The starting design is a 117-residue nanobody that sits against the strands and neighbouring loops of ThiS, a thiamine biosynthesis protein from Flavobacteriaceae.

Target sequence: MITIQVNDKTQTFLENLTVYQLIGQLNIQTNGIAVAVNNDVISKPNWETRELVDQDNILIIKSTQGG

Starting nanobody: EVQLVESGGGLVQPGRSLTLSCAASGFDPEDKILGWYRQAPGKQRELVAAIPVNGTKFADSVKGRFTISRDNAKNSIYLQMNSLRPEDTALYYCAAQDVLNLSNIYWGQGTQVTVSS

Here is the predicted structure of the unmutated complex.
Amino acid sequence: MITIQVNDKTQTFLENLTVYQLIGQLNIQTNGIAVAVNNDVISKPNWETRELVDQDNILIIKSTQGG
Amino acid sequence: EVQLVESGGGLVQPGRSLTLSCAASGFDPEDKILGWYRQAPGKQRELVAAIPVNGTKFADSVKGRFTISRDNAKNSIYLQMNSLRPEDTALYYCAAQDVLNLSNIYWGQGTQVTVSS
């Protein structure tokens, strides 16, 4: 079980997960978002491989606004 | 309700510095992520930096020339812009985004930054 912070809110999961899996479990649309983990920007190609561990701090935010 | 008031924009020469300020009100600080976006003519509005009340921040787009900070007591954020270049010319917007509802973004009116010789 891991406990992480996502946008200043505590989230608990039964097991480790990747950034990609986190976004899916929170039902967040992937288009036009940016992700940082512990002040490290995680580019979209690396979401599937970046594994989150207990006490990680994640920021997910809109990166662009456009049509 | 939610109000965002930007200030500090202007015309500056390349290589100089500016500090943008945004005073925010109408929400609990823990409910919003505050940030700066910019829009140059003919471009999409793009994220420059973002900062929650606590935890990790985002500041990728300008390779360490810009620094975001937040004063939670005043519910204000600041963008320190150093080594300004003509390509930094844009309308800079303060924004507040709900922490878990990314579709809900509140915008200020914007402050113009023009970097020109």

All structures and effects on binding described here come from computational prediction, not measurement. Residues are numbered sequentially along each chain, not by an antibody scheme, and belong to the nanobody unless assigned to ThiS, the target.

In CDR1, Ile33 rests on ThiS Asn7, Leu59 and Ile61. CDR2 runs past the target's Asp8, Asn39 and Val41, while CDR3 reaches its Asn7, Ile60 and Lys62. Framework residues Tyr37, Arg45 and Leu47 form hydrogen bonds with the backbone of ThiS Lys62, Gln65 and Ser63, respectively. Each round mutates the current lead, the best design so far, and is judged against it.

## Round 1: positions 58 and 100

Mutating Phe58 to Leu and Leu100 to Asp leaves predicted affinity about the same. Leu58 stays against ThiS Val41 and trades the target's Ala34 for Ala36, so one hydrophobic side chain seems to stand in for another. Residue 100 only grazes ThiS Lys9 in either form. The starting design remains the lead.

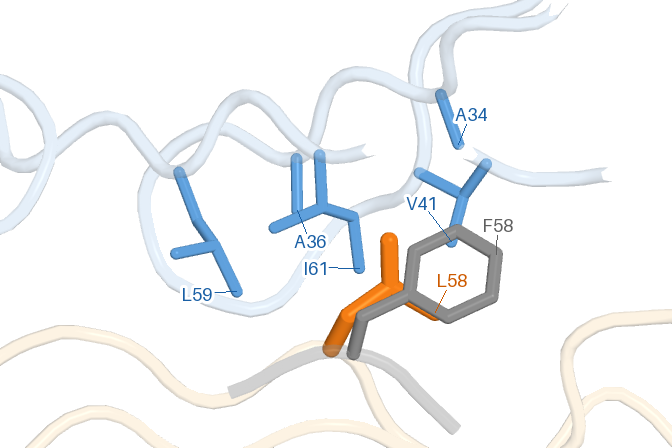
Phe58 to Leu near ThiS Ala34, Ala36 and Val41, with the old side chain gray, the new one orange and target residues blue. Dashes in these pictures mark polar contacts in a single prediction; some don't hold up in repeat predictions, and the text doesn't count them.

## Round 2: positions 33 and 58

Ile33 to Gln with Phe58 to Tyr is expected to reduce affinity greatly. The variant cannot be placed reliably, so its contacts are unknown. Both mutations bring polar groups to largely nonpolar contacts, at ThiS Leu59 and Ile61 for residue 33 and ThiS Ala34 and Val41 for residue 58, which may be costly.

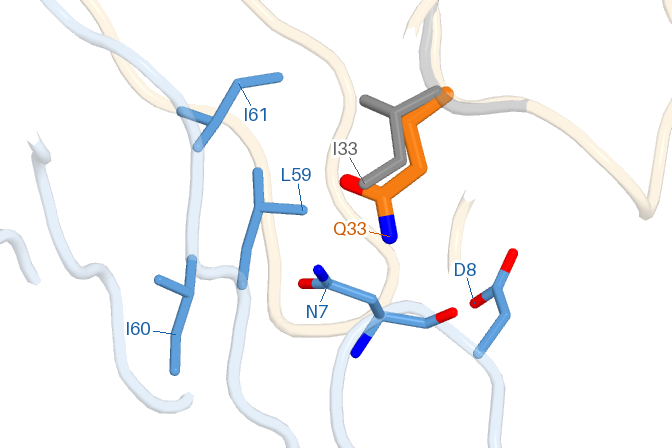
Ile33 to Gln, laid onto the lead's pose, near ThiS Asn7, Leu59 and Ile61.

## Round 3: positions 29, 52 and 54

With Pro29 to Ile, Pro52 to Leu and Asn54 to Thr, predicted affinity decreases sharply. In the lead, Pro52 lies against ThiS Asp8 and Leu59, the Asn54 backbone bonds to that aspartate, and Pro29 has no lasting contact. Removing two prolines could loosen the loops, but there is no trustworthy model of the complex to check this against.

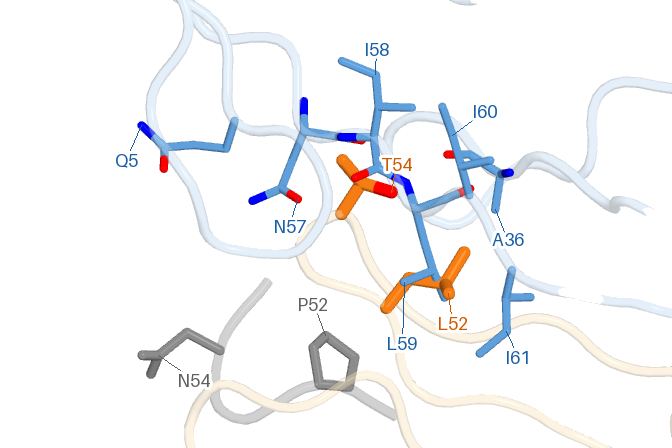
Pro52 to Leu and Asn54 to Thr, superimposed on the lead's pose, near ThiS Asn57, Ile58 and Leu59.

## Round 4: positions 52 and 99

Pro52 to Val and Val99 to Leu together are predicted to stabilize the complex. Val99 touched only ThiS Asn7, whereas the longer leucine also reaches the target's Lys9 and adds a backbone hydrogen bond to Asn7. Val52 stays against ThiS Asp8, to which Asn54 gains a hydrogen bond, although Thr56 loses its bonds to ThiS Asn39 and Asn57. Either mutation could be responsible, and both pass into the new lead.

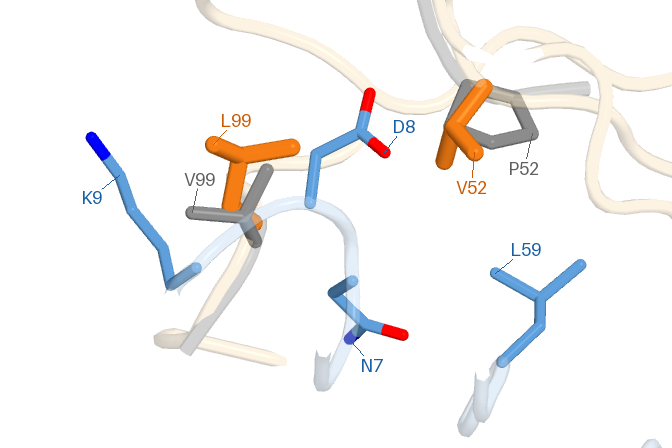
Val99 to Leu and Pro52 to Val beside ThiS Asn7, Asp8, Lys9 and Leu59.

## Round 5: positions 57 and 105

Lys57 to Leu plus Ile105 to Glu is expected to reduce affinity. Residue 57 leaves ThiS Asn39 for a hydrophobic patch formed by the target's Ala34, Val35, Ala36, Val41 and Leu59. Meanwhile, Glu105 only skims ThiS Lys62, where isoleucine had packed, and forms no salt bridge despite its opposite charge. That loss may outweigh the leucine's new contacts, and the lead is unchanged.

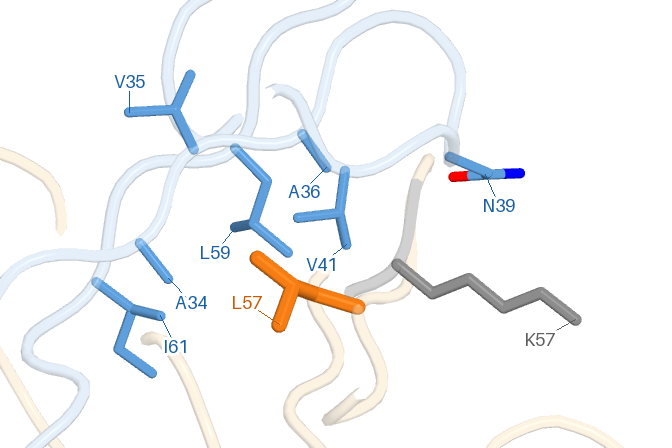
Lys57 to Leu among ThiS Ala34, Val35, Ala36, Asn39, Val41 and Leu59.

## Round 6: positions 33, 55 and 57

On combining Ile33 to Val, Gly55 to Met and Lys57 to Leu, predicted affinity increases. Leu57 again covers the hydrophobic patch. Where glycine hardly reached the target, the flexible Met55 lies along ThiS Asn38, Asn39, Asn57, Ile58 and Leu59. Val33 keeps ThiS Asn7 and Ile61 but lets go of Leu59.

The added burial plausibly outweighs two lost backbone hydrogen bonds to ThiS Asp8, though no single mutation can be credited. All three are carried forward.

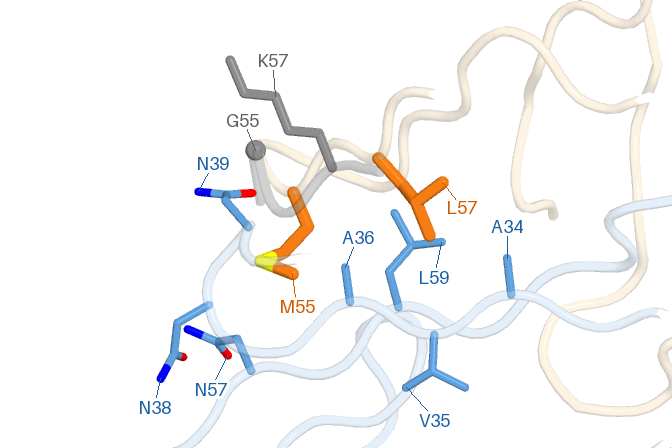
Lys57 to Leu and Gly55 to Met against ThiS Ala34, Ala36, Asn38, Asn39, Asn57 and Leu59.

## Round 7: positions 52, 98 and 99

Val52 to Leu, Asp98 to Gly and Leu99 to Val are predicted to destabilize the complex. Shortening residue 99 gives up ThiS Lys9. Leu52 adds contact with ThiS Asp8, but Val33, Ala50 and Met55 each lose a partner, suggesting that the extra bulk shifts its neighbours. Residue 98 has no steady contact either way, although glycine may make CDR3 floppier.

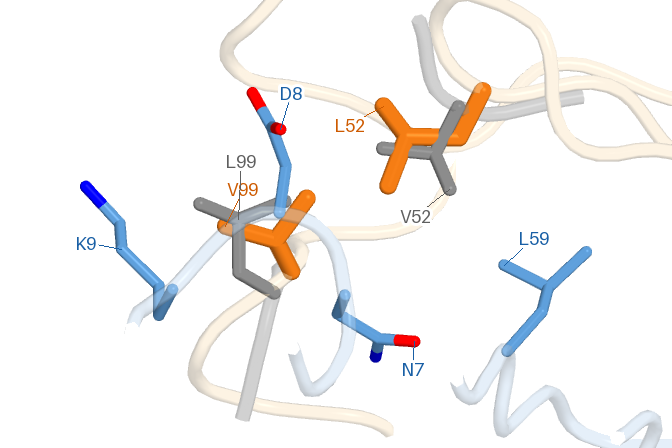
Val52 to Leu and Leu99 to Val near ThiS Asn7, Asp8, Lys9 and Leu59.

## Round 8: positions 33 and 105

Val33 to Ile with Ile105 to Tyr brings a large decrease in predicted affinity. Residue 33 still meets ThiS Asn7 and Ile61, and residue 105 still meets ThiS Lys62, so the direct contacts explain little. Elsewhere, Gln97 loses a hydrogen bond to the backbone of ThiS Ile60, while Leu100 and Leu102 part from the target's Val6 and Ile33. The larger side chains may nudge CDR3 out of place.

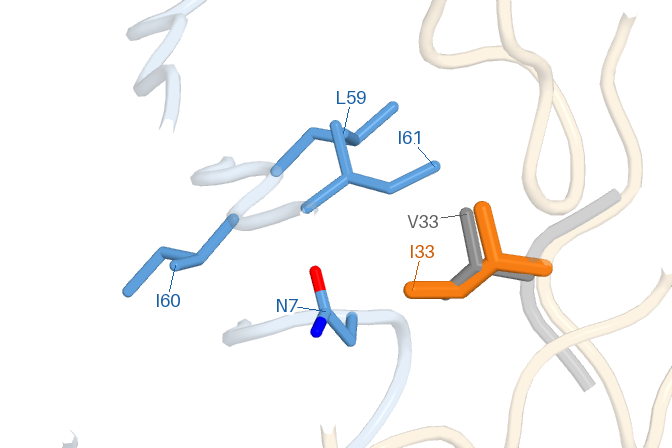
Val33 to Ile beside ThiS Asn7, Leu59, Ile60 and Ile61.

## Round 9: positions 51 and 57

Pairing Ile51 to Tyr with Leu57 to Val is expected to reduce affinity substantially. Of the hydrophobic patch that leucine covered, valine reaches only ThiS Leu59. Tyr51 also loses isoleucine's faint contact with that residue. The uncovered patch is the likelier cause, since hydrophobic character helps only if the side chain is long enough to reach.

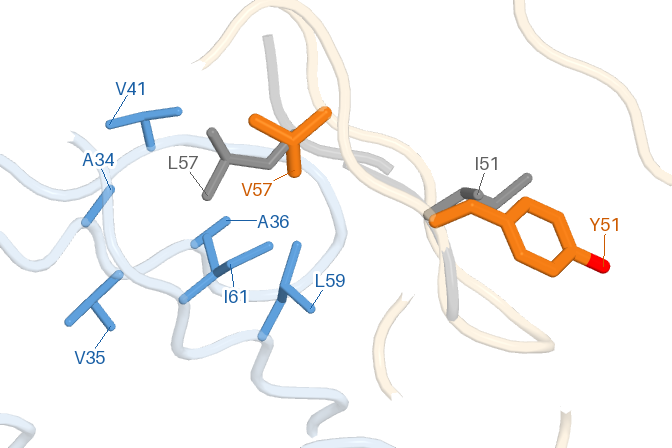
Leu57 to Val and Ile51 to Tyr near ThiS Ala34, Val35, Ala36, Val41 and Leu59.

## Round 10: positions 51, 54 and 56

Ile51 to Leu, Asn54 to Gln and Thr56 to Ser are predicted to destabilize the complex severely. The contacts do not account for this. Leu51 loses only a marginal touch, Ser56 keeps the backbone hydrogen bond to ThiS Asn39, and Gln54 even gains one to ThiS Asp8. Perhaps the two beta-branched residues, isoleucine and threonine, help hold CDR2 in shape.

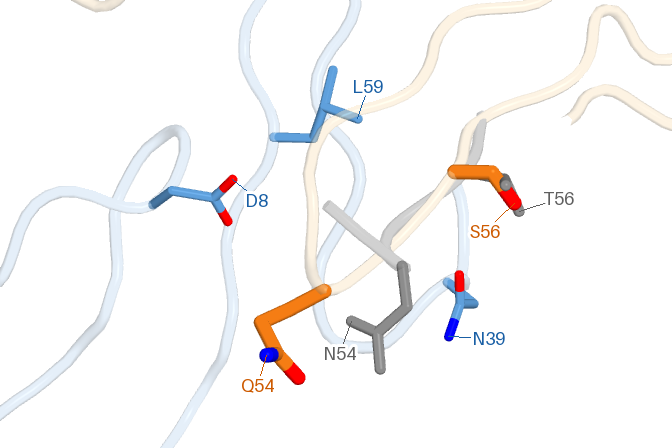
Thr56 to Ser and Asn54 to Gln near ThiS Asp8, Asn39 and Leu59.

## Round 11: positions 28 and 34

After Asp28 to Thr and Leu34 to Met, predicted affinity is essentially unchanged. Neither original residue engages the target consistently, and of the replacements only Met34 brushes ThiS Ile61. These positions appear to offer little at the interface, and neither mutation is kept.

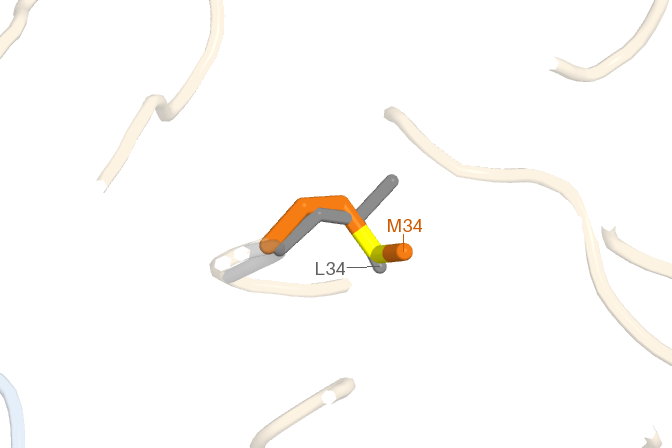
Leu34 to Met, with no target residue close enough to be drawn.

## Round 12: positions 55, 56 and 105

Met55 to Phe, Thr56 to Asn and Ile105 to Thr are expected to reduce affinity markedly. Phe55 retains only ThiS Asn57 from methionine's broad footprint, probably because a rigid ring cannot follow the same surface. Thr105 drops away from ThiS Lys62, and Gln97 again loses its bond to ThiS Ile60. Asn56 preserves the backbone link to ThiS Asn39.

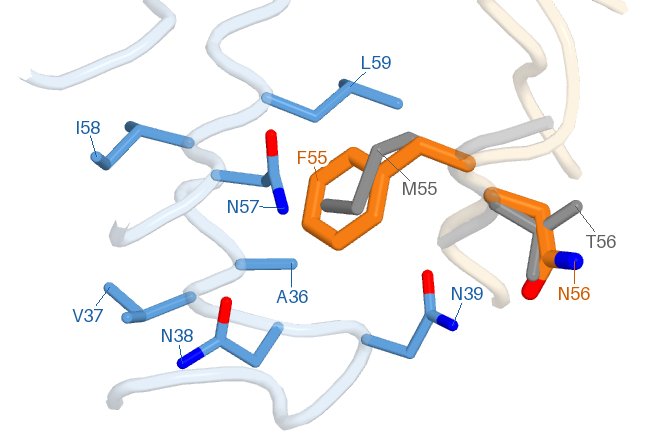
Met55 to Phe and Thr56 to Asn near ThiS Asn38, Asn39, Asn57, Ile58 and Leu59.

## Round 13: positions 50, 52 and 105

With Ala50 to Trp, Val52 to Gln and Ile105 to Thr, predicted affinity falls steeply, and no dependable binding arrangement emerges. In the current lead, Ala50 sits directly against ThiS Leu59 and Ile61, which probably leaves no room for tryptophan. The other mutations put polar groups where Val52 meets ThiS Asn7 and Leu59 and where Ile105 meets ThiS Lys62.

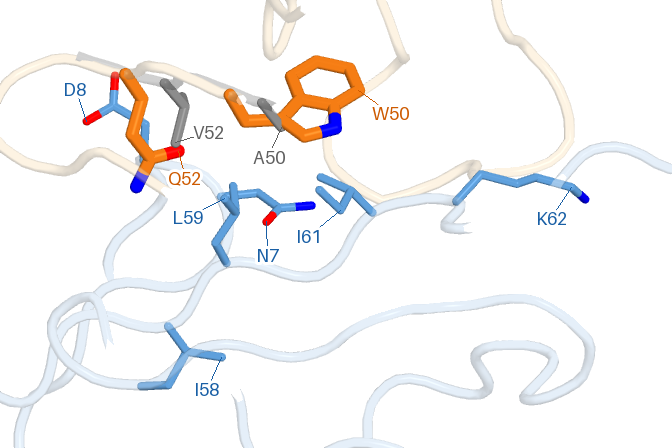
Val52 to Gln and Ala50 to Trp with ThiS Asn7, Asp8, Leu59 and Ile61.

## Round 14: positions 51 and 55

Ile51 to Tyr alongside Met55 to Leu is predicted to destabilize the complex strongly. Leu55 holds on to ThiS Asn57 and Leu59 but misses the target's Asn38, Asn39 and Ile58, suggesting that methionine's long, unbranched shape matters. Residue 51 remains peripheral, yet it also changed in the large predicted losses of rounds 9 and 10, so it may share the blame.

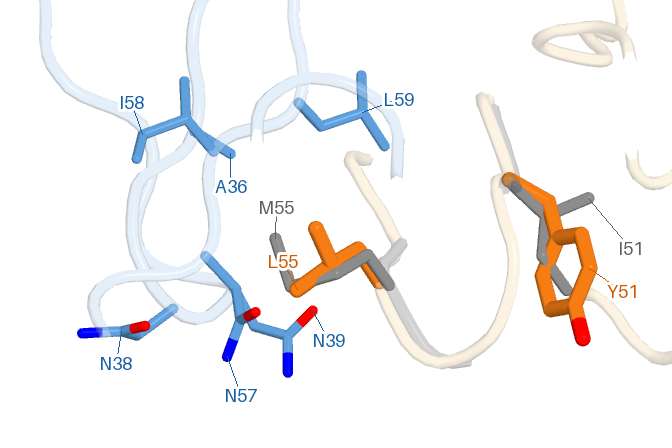
Met55 to Leu and Ile51 to Tyr near ThiS Asn38, Asn39, Asn57, Ile58 and Leu59.

## Round 15: positions 50 and 99

Ala50 to Val and Leu99 to Ile lower predicted affinity by a wide margin. Like valine before it, Ile99 keeps ThiS Asn7 but misses Lys9. Val50 loses ThiS Leu59 despite being larger than alanine, and Val33, Val52 and Leu57 each shed a contact. Even modest bulk at position 50 may prop the surfaces apart.

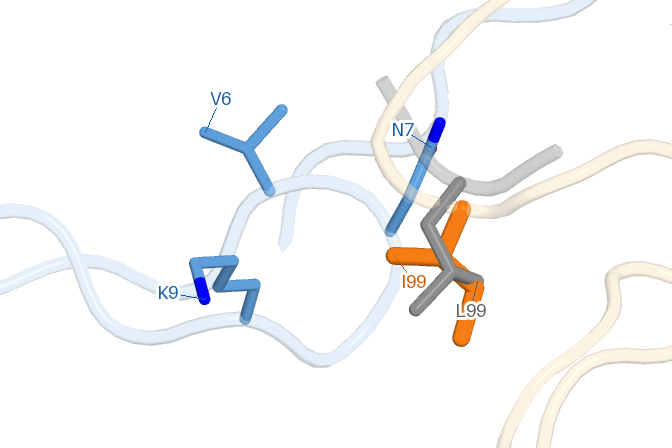
Leu99 to Ile beside ThiS Val6, Asn7 and Lys9.

## Round 16: positions 53 and 103

Val53 to Ser together with Ser103 to Asp is expected to enhance affinity. Ser103 had no stable partner, but aspartate forms a salt bridge with ThiS Lys62. Ser53 touches ThiS Asp8 as valine did, and a small polar group may suit that charged neighbour. The salt bridge is the more evident explanation, though it is not tested alone. Both mutations join the current lead.

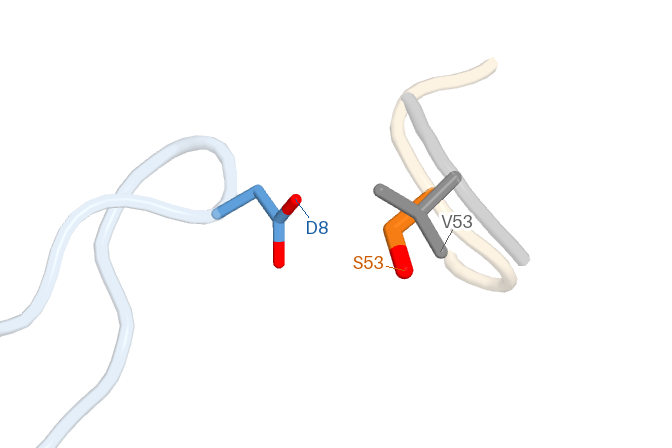
Val53 to Ser next to ThiS Asp8.

## Round 17: positions 97 and 99

Following Gln97 to Leu and Leu99 to Asp, predicted affinity decreases. Leu97 still lies against ThiS Ile61 but lacks the amide that bonded to the backbone of the target's Ile60 and Lys62. Asp99 loses ThiS Asn7 and makes only glancing contact with Lys9, without a salt bridge. Both losses plausibly contribute.

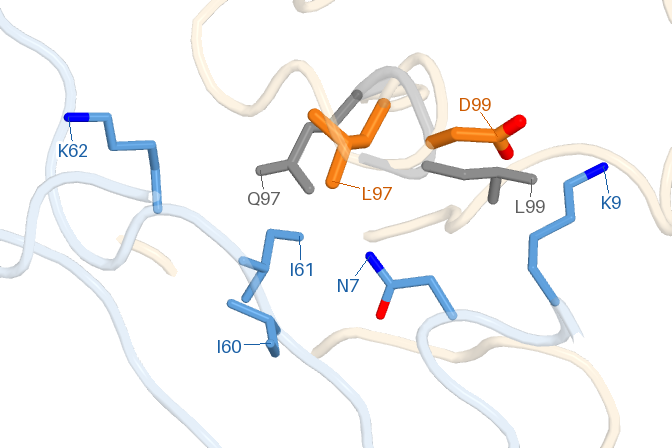
Gln97 to Leu and Leu99 to Asp near ThiS Asn7, Lys9, Ile60, Ile61 and Lys62.

## Round 18: positions 56, 58 and 99

Thr56 to Glu, Phe58 to Leu and Leu99 to Phe are predicted to destabilize the complex greatly. Contacts at positions 56 and 58 are unchanged, and Phe99 adds ThiS Asp8 to leucine's partners. The one evident loss is the hydrogen bond from Gln97 to ThiS Ile60. The ring may displace CDR3, but the contacts only partly explain so large an effect.

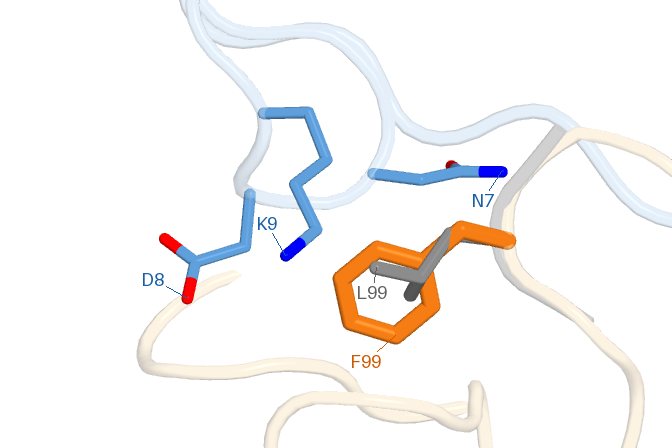
Leu99 to Phe beside ThiS Asn7, Asp8 and Lys9.

## Round 19: positions 53, 58 and 99

The combination of Ser53 to Lys, Phe58 to His and Leu99 to Asp is expected to reduce affinity. Asp99 keeps the backbone hydrogen bond to ThiS Asn7 but loses leucine's packing, a likely cost. Lys53 touches ThiS Asp8 without forming a salt bridge, and His58 stays at the fringe. Met55 also shifts from the target's Asn38, Asn39 and Ile58 toward its Asn7 and Asp8.

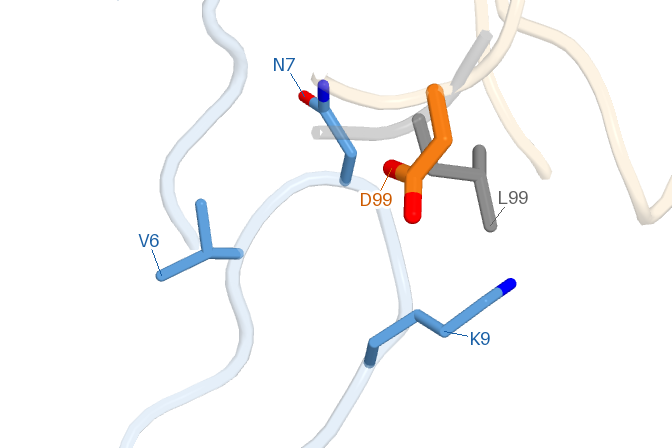
Leu99 to Asp near ThiS Val6, Asn7 and Lys9.

## The final design and what ThiS wants

The best design overall is the lead from round 16, with predicted affinity far above that of the start and a confidently modelled interface. It carries Ile33 to Val, Pro52 to Val, Val53 to Ser, Gly55 to Met, Lys57 to Leu, Val99 to Leu and Ser103 to Asp.

Final nanobody: EVQLVESGGGLVQPGRSLTLSCAASGFDPEDKVLGWYRQAPGKQRELVAAIVSNMTLFADSVKGRFTISRDNAKNSIYLQMNSLRPEDTALYYCAAQDLLNLDNIYWGQGTQVTVSS

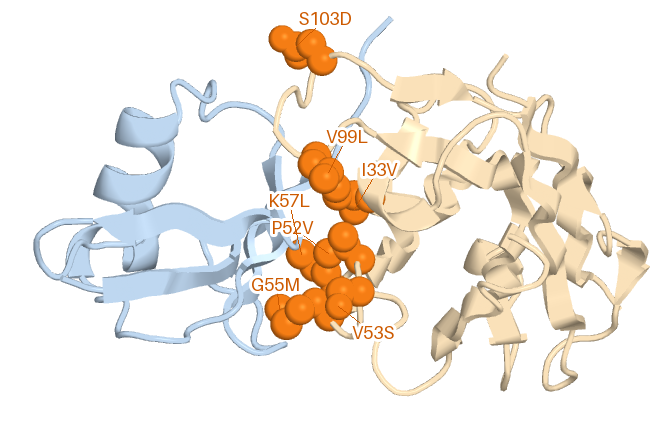
The final complex, with ThiS pale blue, the nanobody pale orange and side chains that differ from the start as orange spheres.

Because mutations came in groups, the preference at each position is an inference. The predictions favor closely fitted hydrophobic side chains over the target's strands: small Val33, Ala50 and Val52 around ThiS Asn7, Leu59 and Ile61, a flexible Met55 between ThiS Asn38 and Leu59, and Leu57 on the patch around ThiS Ala36. In CDR3 they favor Leu99 against ThiS Asn7 and Lys9, with Leu102 covering the target's Ile28, Ile33, Ile60 and Ile61.

Polar groups are favored where they have a definite partner. Gln97, Tyr37, Arg45 and Leu47 bond to the target's backbone between Ile60 and Gln65, and Asp103 pairs with ThiS Lys62 while Ile105 packs against it.

The predictions argue against added bulk at positions 33, 50 and 52, branched or aromatic residues at 55, a shorter side chain at 57, and replacing Ile51, Gln97, Leu99 or Ile105. They also disfavor trading a well-packed hydrophobic residue for a charged one merely because an opposite charge lies nearby.